# Side-chain choices in a minibinder against a DUF6894 protein

The target was a DUF6894 domain-containing protein from Alphaproteobacteria.

Target sequence: MPRFFIDSDDGNLHVHDDEGQDFPDAESARRLATAMLPDMAREKVASGDPSTFLVQVRDEAGVTLYQGTLSFVGAWRDPAASA

Starting binder sequence: SNFLDRDVLYSLKIDGDEPPKIYIVTADQLEDAFEAIANGEEPEVPPMTEEEYKEAVKIMIEELKKRLEYLKEQGASEIMIEAVENEIKLLEEQ

A model of the two together, with the target as the first chain:
Amino acid sequence: MPRFFIDSDDGNLHVHDDEGQDFPDAESARRLATAMLPDMAREKVASGDPSTFLVQVRDEAGVTLYQGTLSFVGAWRDPAASA
Amino acid sequence: SNFLDRDVLYSLKIDGDEPPKIYIVTADQLEDAFEAIANGEEPEVPPMTEEEYKEAVKIMIEELKKRLEYLKEQGASEIMIEAVENEIKLLEEQ
């Protein structure tokens, strides 16, 4: 099985994956990396602060094959404009 | 409180090997949207008129530009800065 490396970033800390993990294919690695995004965001939802989270999938050659981001930004709408 | 008012909008963006998708949801929908994305599903979004959607997009762009400047001041990774810049560009194309 090919090996892929999943990096993550929460805006404060970029975590580089030096170990890697074996997957049947790149799509399997992409799906796992994508599922990490809402998990990271869930910790900060209660604070309401704007946040962006990022994951990357790299192959053994160091080539980035996939990048996923999840951003949330809360904003107030003018109540009169939403009537 | 106004923080939980349905007039609060959130932008959820997932990048991938396909064109990125952006979901604009209300505070009441946010947890359900995260659950759907974690399960590989499409989140439910509120119905919006074209004018309402354009206004929501405008608000999101303004807030993300502020976030981008903050990230640059904090020395965030180049990868994170580029990701936020690309999100802004995508929203501007809406």

All structures, and all judgments of whether a mutation strengthened, weakened or preserved binding, were computed rather than measured.

## The first strand and first helix

Lys13Phe in the binder was a predicted improvement on the starting design and was carried forward. On the first strand, the lysine had only grazed target Thr69, Leu70 and Ser71, and the phenylalanine merely brushed Thr69. Meanwhile, binder Phe34 exchanged its contact with target Leu70 for one with Arg42. These contacts did not clearly explain the gain, although an uncharged residue that favors β structure may have suited the strand better.

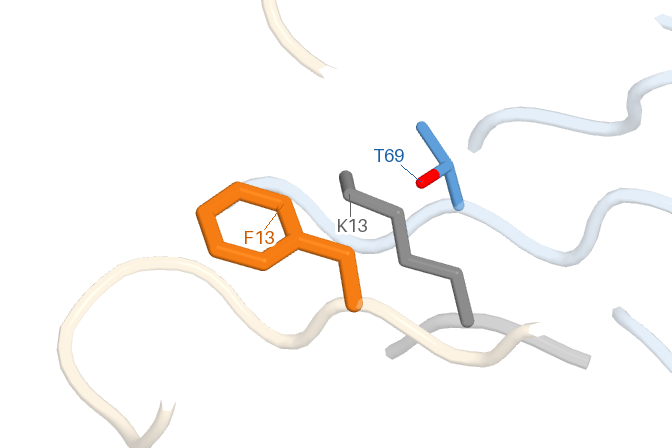
Lys13Phe near target Thr69, with the old binder laid onto the new pose, the old side chain in gray, the new one in orange and the target in blue. These views use one predicted model apiece and draw its polar contacts as dashes; the discussion ignores those that don't recur across predictions.

Introducing Ala38Tyr left the binder's predicted affinity about the same, so alanine stayed. From the first helix, alanine rested against target Pro38, whereas tyrosine also reached Ala35 and Asp39. Covering more of the target's helix brought no evident advantage.

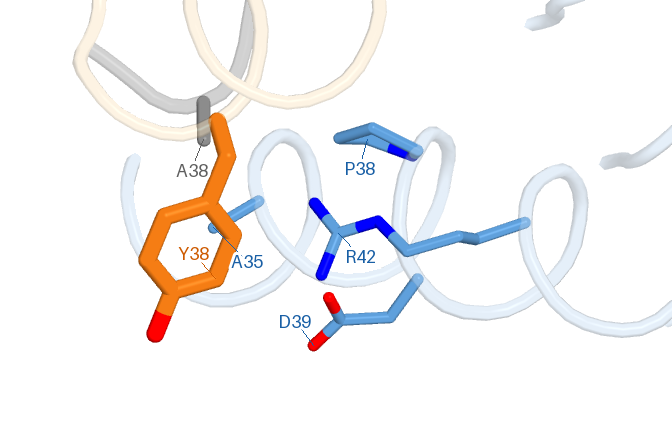
Ala38Tyr beside target Ala35, Pro38, Asp39 and Arg42.

Phe34Tyr, compared with the best design so far, produced looser predicted binding and was set aside. Phenylalanine, also on the first helix, lay against target Ala41 and Arg42, while tyrosine met Pro38, Ala41 and Leu70. Binder Asp17 also lost its salt bridge to target Arg30. A hydroxyl group is costly to withdraw from water without a hydrogen-bonding partner, which may explain why tyrosine fared worse among these nonpolar neighbors.

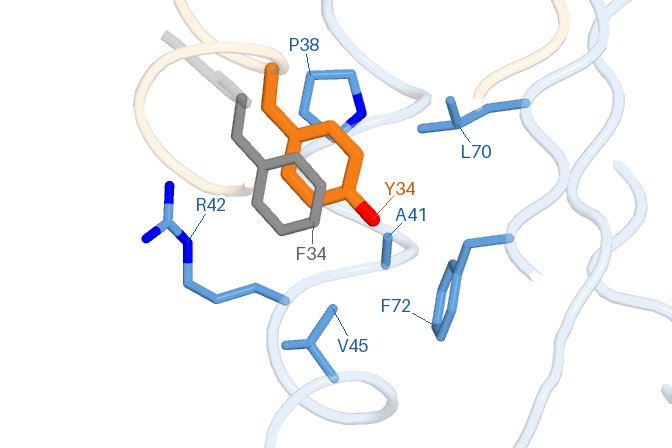
Phe34Tyr among target Pro38, Ala41, Arg42, Val45, Leu70 and Phe72.

## The third helix and second strand

For Ile79Glu, the computed verdict was worse, and isoleucine was retained. On the binder's third helix, isoleucine packed against target Leu54, which glutamate scarcely reached. Elsewhere, binder Ile37 lost contact with target Pro38, while binder Phe34 regained target Leu70. A carboxylate was probably a poor substitute for a hydrocarbon side chain next to leucine.

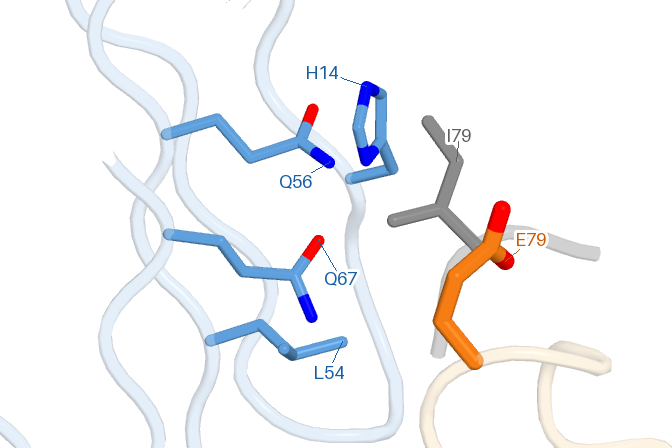
Ile79Glu with target His14, Leu54, Gln56 and Gln67.

Ile24Glu was a predicted improvement on the best design so far and was kept alongside Lys13Phe. Isoleucine on the second strand had made no lasting contact with the target, but glutamate formed a salt bridge with target Arg77. This pairing of opposite charges plausibly supplied the gain, although other contacts moved too. Binder Arg67 shifted its hydrogen bonding from the backbone of target Pro50 to those of Ser51 and Phe72, binder Ile79 picked up target His14, and binder Asp17 lost its salt bridge to target Arg30.

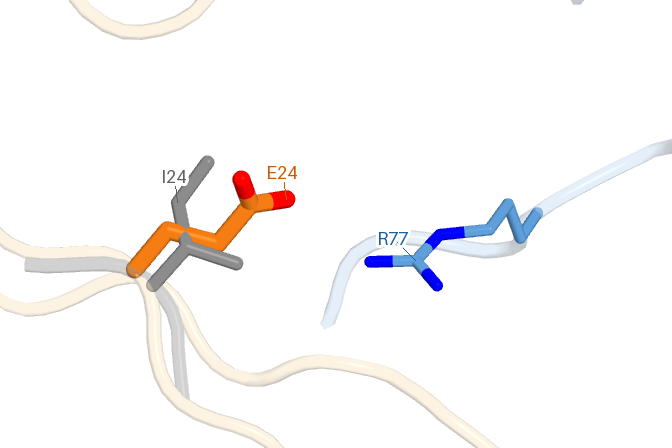
Ile24Glu beside target Arg77.

## The face against the target's helix

Introducing Phe34Val lowered the predicted affinity, and phenylalanine remained. In the best design so far, its ring spanned target Pro38, Ala41, Arg42, Val45 and Phe72; valine kept only Pro38. The binder's first strand also lost contacts, including backbone pairing between its Asp15 and target Gln67. Binder Ala38 gained contacts with target Arg30 and Thr34, but binder Glu31 came close to the like charge of target Asp39. Taken with the tyrosine result, this suggested that the site called for a side chain both large and wholly nonpolar.

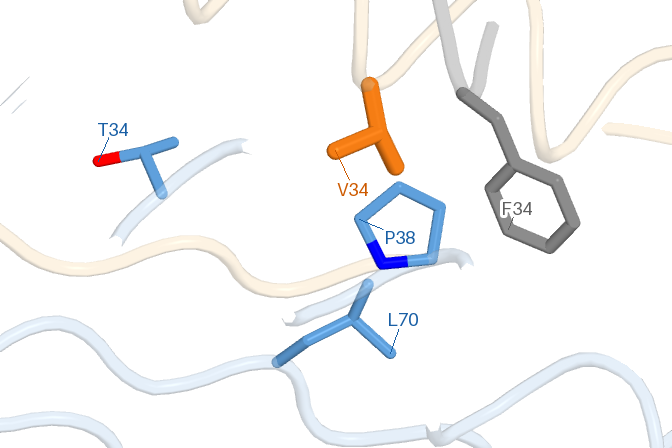
Phe34Val with target Thr34, Pro38 and Leu70, the old binder superimposed on the new pose.

## Polar side chains around the target's sheet

For Ser77Ala, the prediction was no real difference, so serine stayed. In the loop before the binder's third helix, serine hydrogen-bonded to target Asp9 and leaned on His14. Alanine kept only the His14 contact, and binder Ile79 parted from that histidine. The hydrogen bond apparently contributed little, as often happens when water can serve as an alternative partner.

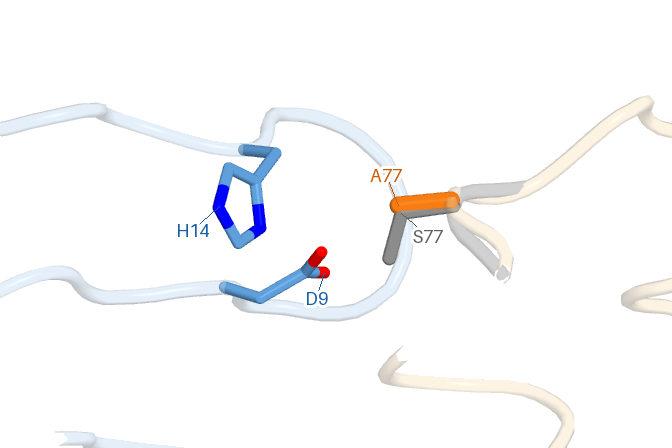
Ser77Ala near target Asp9 and His14.

Asp7Gly represented essentially no predicted change from the best design so far and was not adopted. Early in the first strand, aspartate paired through its backbone with target Ala75 and lay against Arg77, forming a salt bridge. Glycine only skimmed target Gly74 and Ala75. The contacts did not explain why these losses were tolerated.

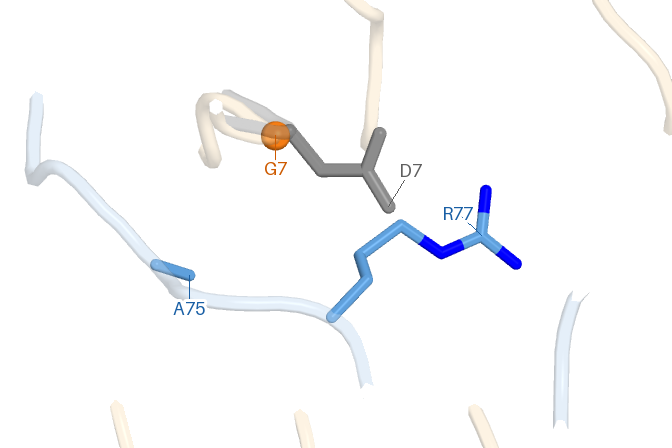
Asp7Gly near target Ala75 and Arg77.

Introducing Glu63Val preserved the predicted affinity, and glutamate was left in place. From the second helix, either side chain packed against target Val73, although with valine, binder Arg67 lost its interactions with target Ser51 and Thr52. Glutamate's methylene groups may already have offered enough nonpolar surface.

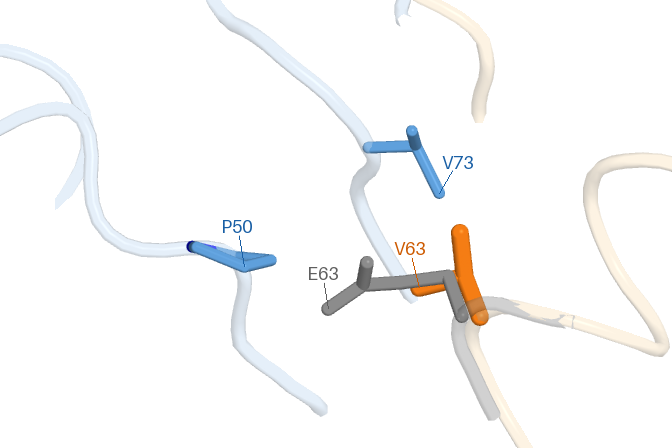
Glu63Val beside target Pro50 and Val73.

Ser77Met produced modelled binding equivalent to that of the best design so far and was not kept. Like alanine at this loop position, methionine touched target His14 but gave up the hydrogen bond to Asp9, and binder Ile79 again lost the histidine. The position seemed to depend little on either size or a hydroxyl group.

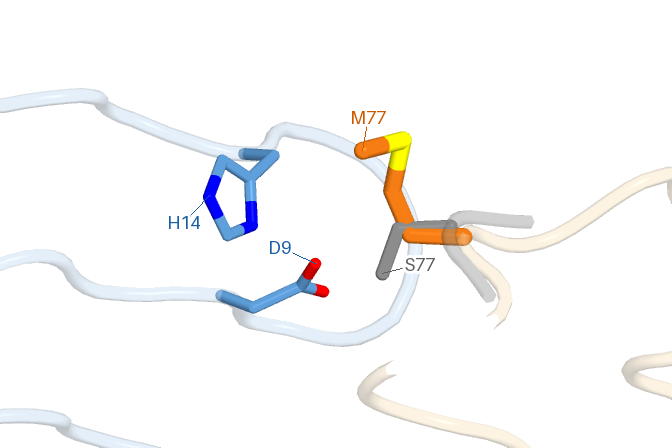
Ser77Met near target Asp9 and His14.

## The paired strands and the amino-terminal loop

For Ser11Leu, the computed verdict was far better, and it joined Lys13Phe + Ile24Glu. Serine, on the first strand, had paired through its backbone with target Ser71, whereas leucine packed against target Phe72. Binder Leu12 took over the pairing with target Ser71, and binder Tyr10 replaced Leu9 as the backbone partner of target Val73. The strand's register, meaning which residues lie opposite one another, had thus slipped by one position.

Binder Phe13 now reached target Thr34, while binder Val8 and Tyr10 left target Phe72 and Leu70, respectively. Because side chains alternate between the faces of a strand, such a slip changes the surroundings of several at once. The large gain probably reflected both leucine's hydrophobic contact and this wider rearrangement.

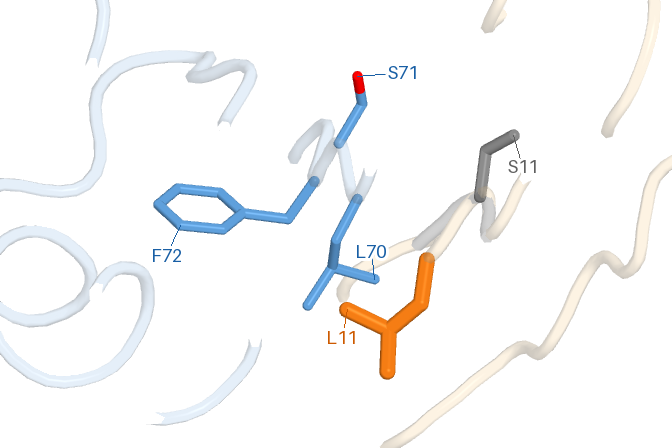
Ser11Leu with target Leu70, Ser71 and Phe72, the old binder superimposed on the new pose.

Asp5Ser amounted to no predicted change from the best design so far, so aspartate stayed. In the amino-terminal loop, aspartate had only brushed target Trp76, and serine found no consistent partner. There was apparently little to lose here.

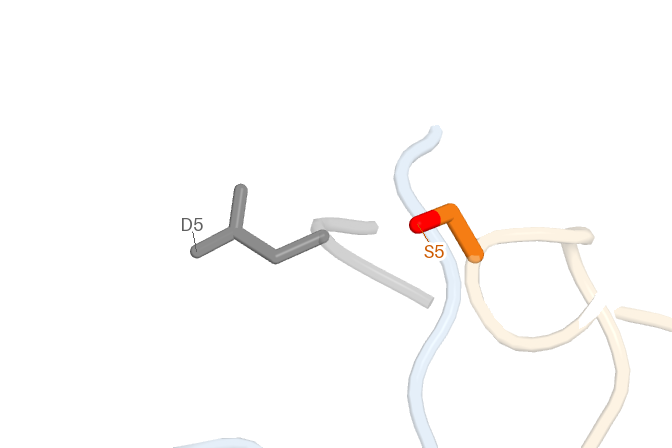
Asp5Ser, with the old binder laid onto the new pose and no target residue near enough to draw.

## The third helix and first strand along the sheet

Introducing Met80Asn kept the predicted affinity about level, and methionine was retained. On the third helix, methionine lay against target Asp9, Gly11 and Thr52. Asparagine touched target Asp9 and Leu54 and hydrogen-bonded to Asp9 and the backbone of Thr52. Binder Glu87 also gained a hydrogen bond to target Thr52, and binder Arg6 met target Trp76, while binder Ser77 and Ile79 lost target His14. New polar interactions may have offset the lost packing.

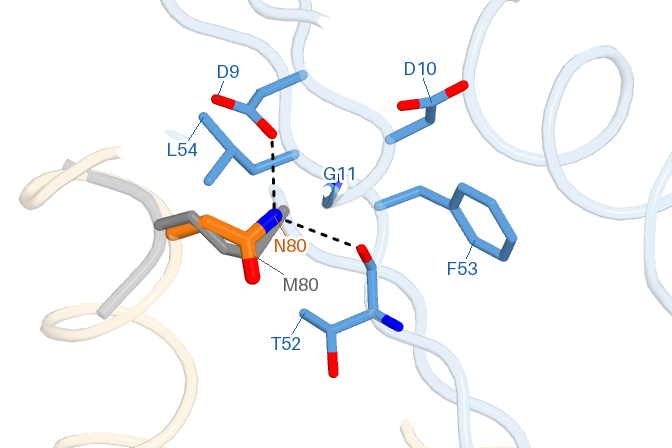
Met80Asn among target Asp9, Asp10, Gly11, Thr52, Phe53 and Leu54.

Tyr10Asn, set against the best design so far, gave equivalent predicted binding and was not carried forward. Removing the ring from this first-strand position cost the packing against target Ala75, but backbone pairing with target Val73 survived. The main chain seemed to matter more here than the side chain.

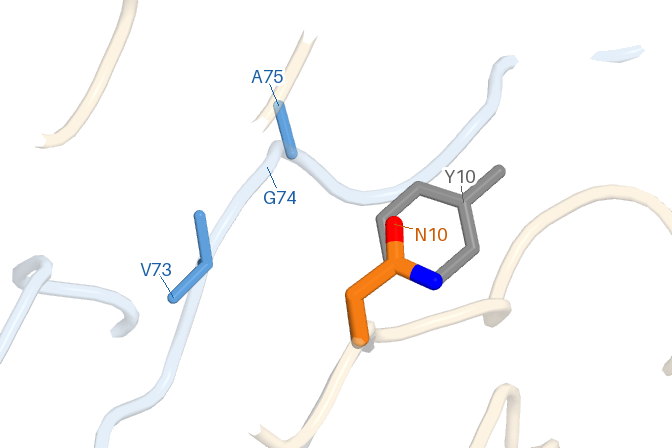
Tyr10Asn alongside target Val73, Gly74 and Ala75.

For Ile79Leu, the prediction was no appreciable difference, so isoleucine stayed. Leucine preserved the third helix's contact with target Leu54 and traded His14 for Gln56, while binder Phe34 gained target Leu70. Together with the poorer showing of glutamate, this suggested that nonpolar character counted for more than exact branching.

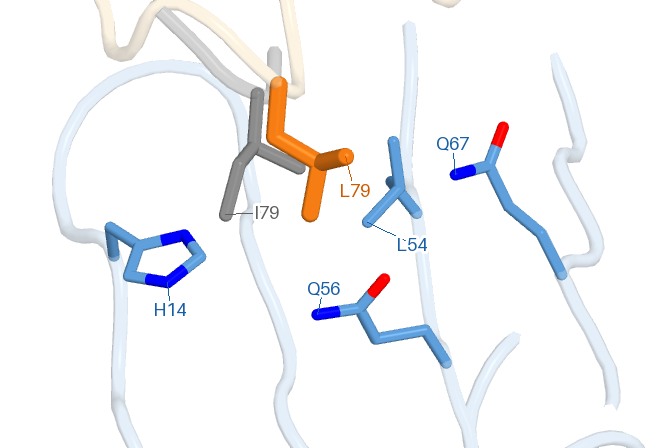
Ile79Leu with target His14, Leu54, Gln56 and Gln67.

Asp15Asn was predicted to be on a par with the best design so far and was not adopted. At the end of the first strand, both residues hydrogen-bonded to target Tyr66, and asparagine also rested against it. The negative charge therefore appeared dispensable.

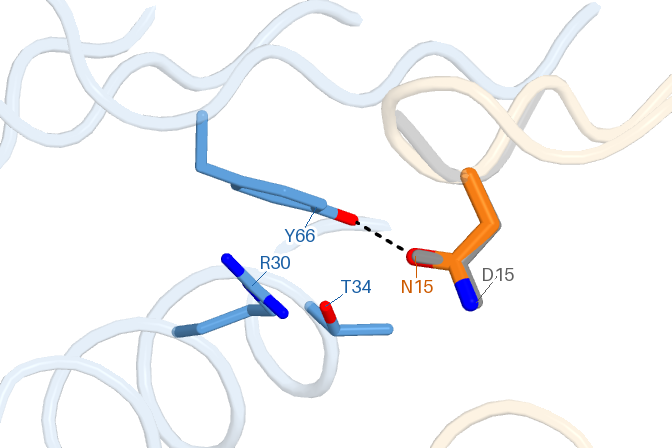
Asp15Asn near target Arg30, Thr34 and Tyr66.

## The interface as a whole

The best design overall carried Ser11Leu + Lys13Phe + Ile24Glu. It was predicted to be far better than the starting design, and its interface was modelled with confidence.

Final binder sequence: SNFLDRDVLYLLFIDGDEPPKIYEVTADQLEDAFEAIANGEEPEVPPMTEEEYKEAVKIMIEELKKRLEYLKEQGASEIMIEAVENEIKLLEEQ

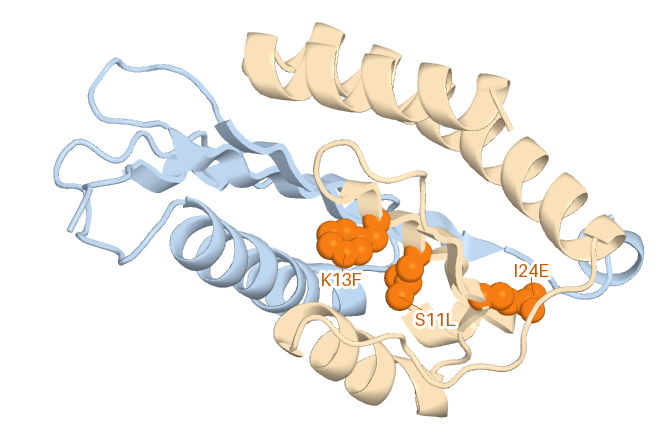
The whole final complex, with the target in pale blue, the binder in pale orange and the side chains of Ser11Leu + Lys13Phe + Ile24Glu as orange spheres.

The predictions favored a binder strand paired along the target's backbone from Gln67 to Ala75, with hydrophobic side chains at binder positions 11 and 13: leucine against target Phe72, and phenylalanine against target Thr34 and Leu37. They also favored phenylalanine at binder position 34 against the target's helix, and isoleucine or leucine at binder position 79 against target Leu54. Glutamate was preferred to isoleucine at binder position 24, although its salt bridge to target Arg77 was not among the final model's contacts.

Binder positions 5, 7, 10, 15, 38, 63, 77 and 80 tolerated the mutations tried without benefiting from them. What the predictions argued against was a small or hydroxyl-bearing replacement for binder Phe34, a negative charge at position 79, or a return to serine and lysine at positions 11 and 13.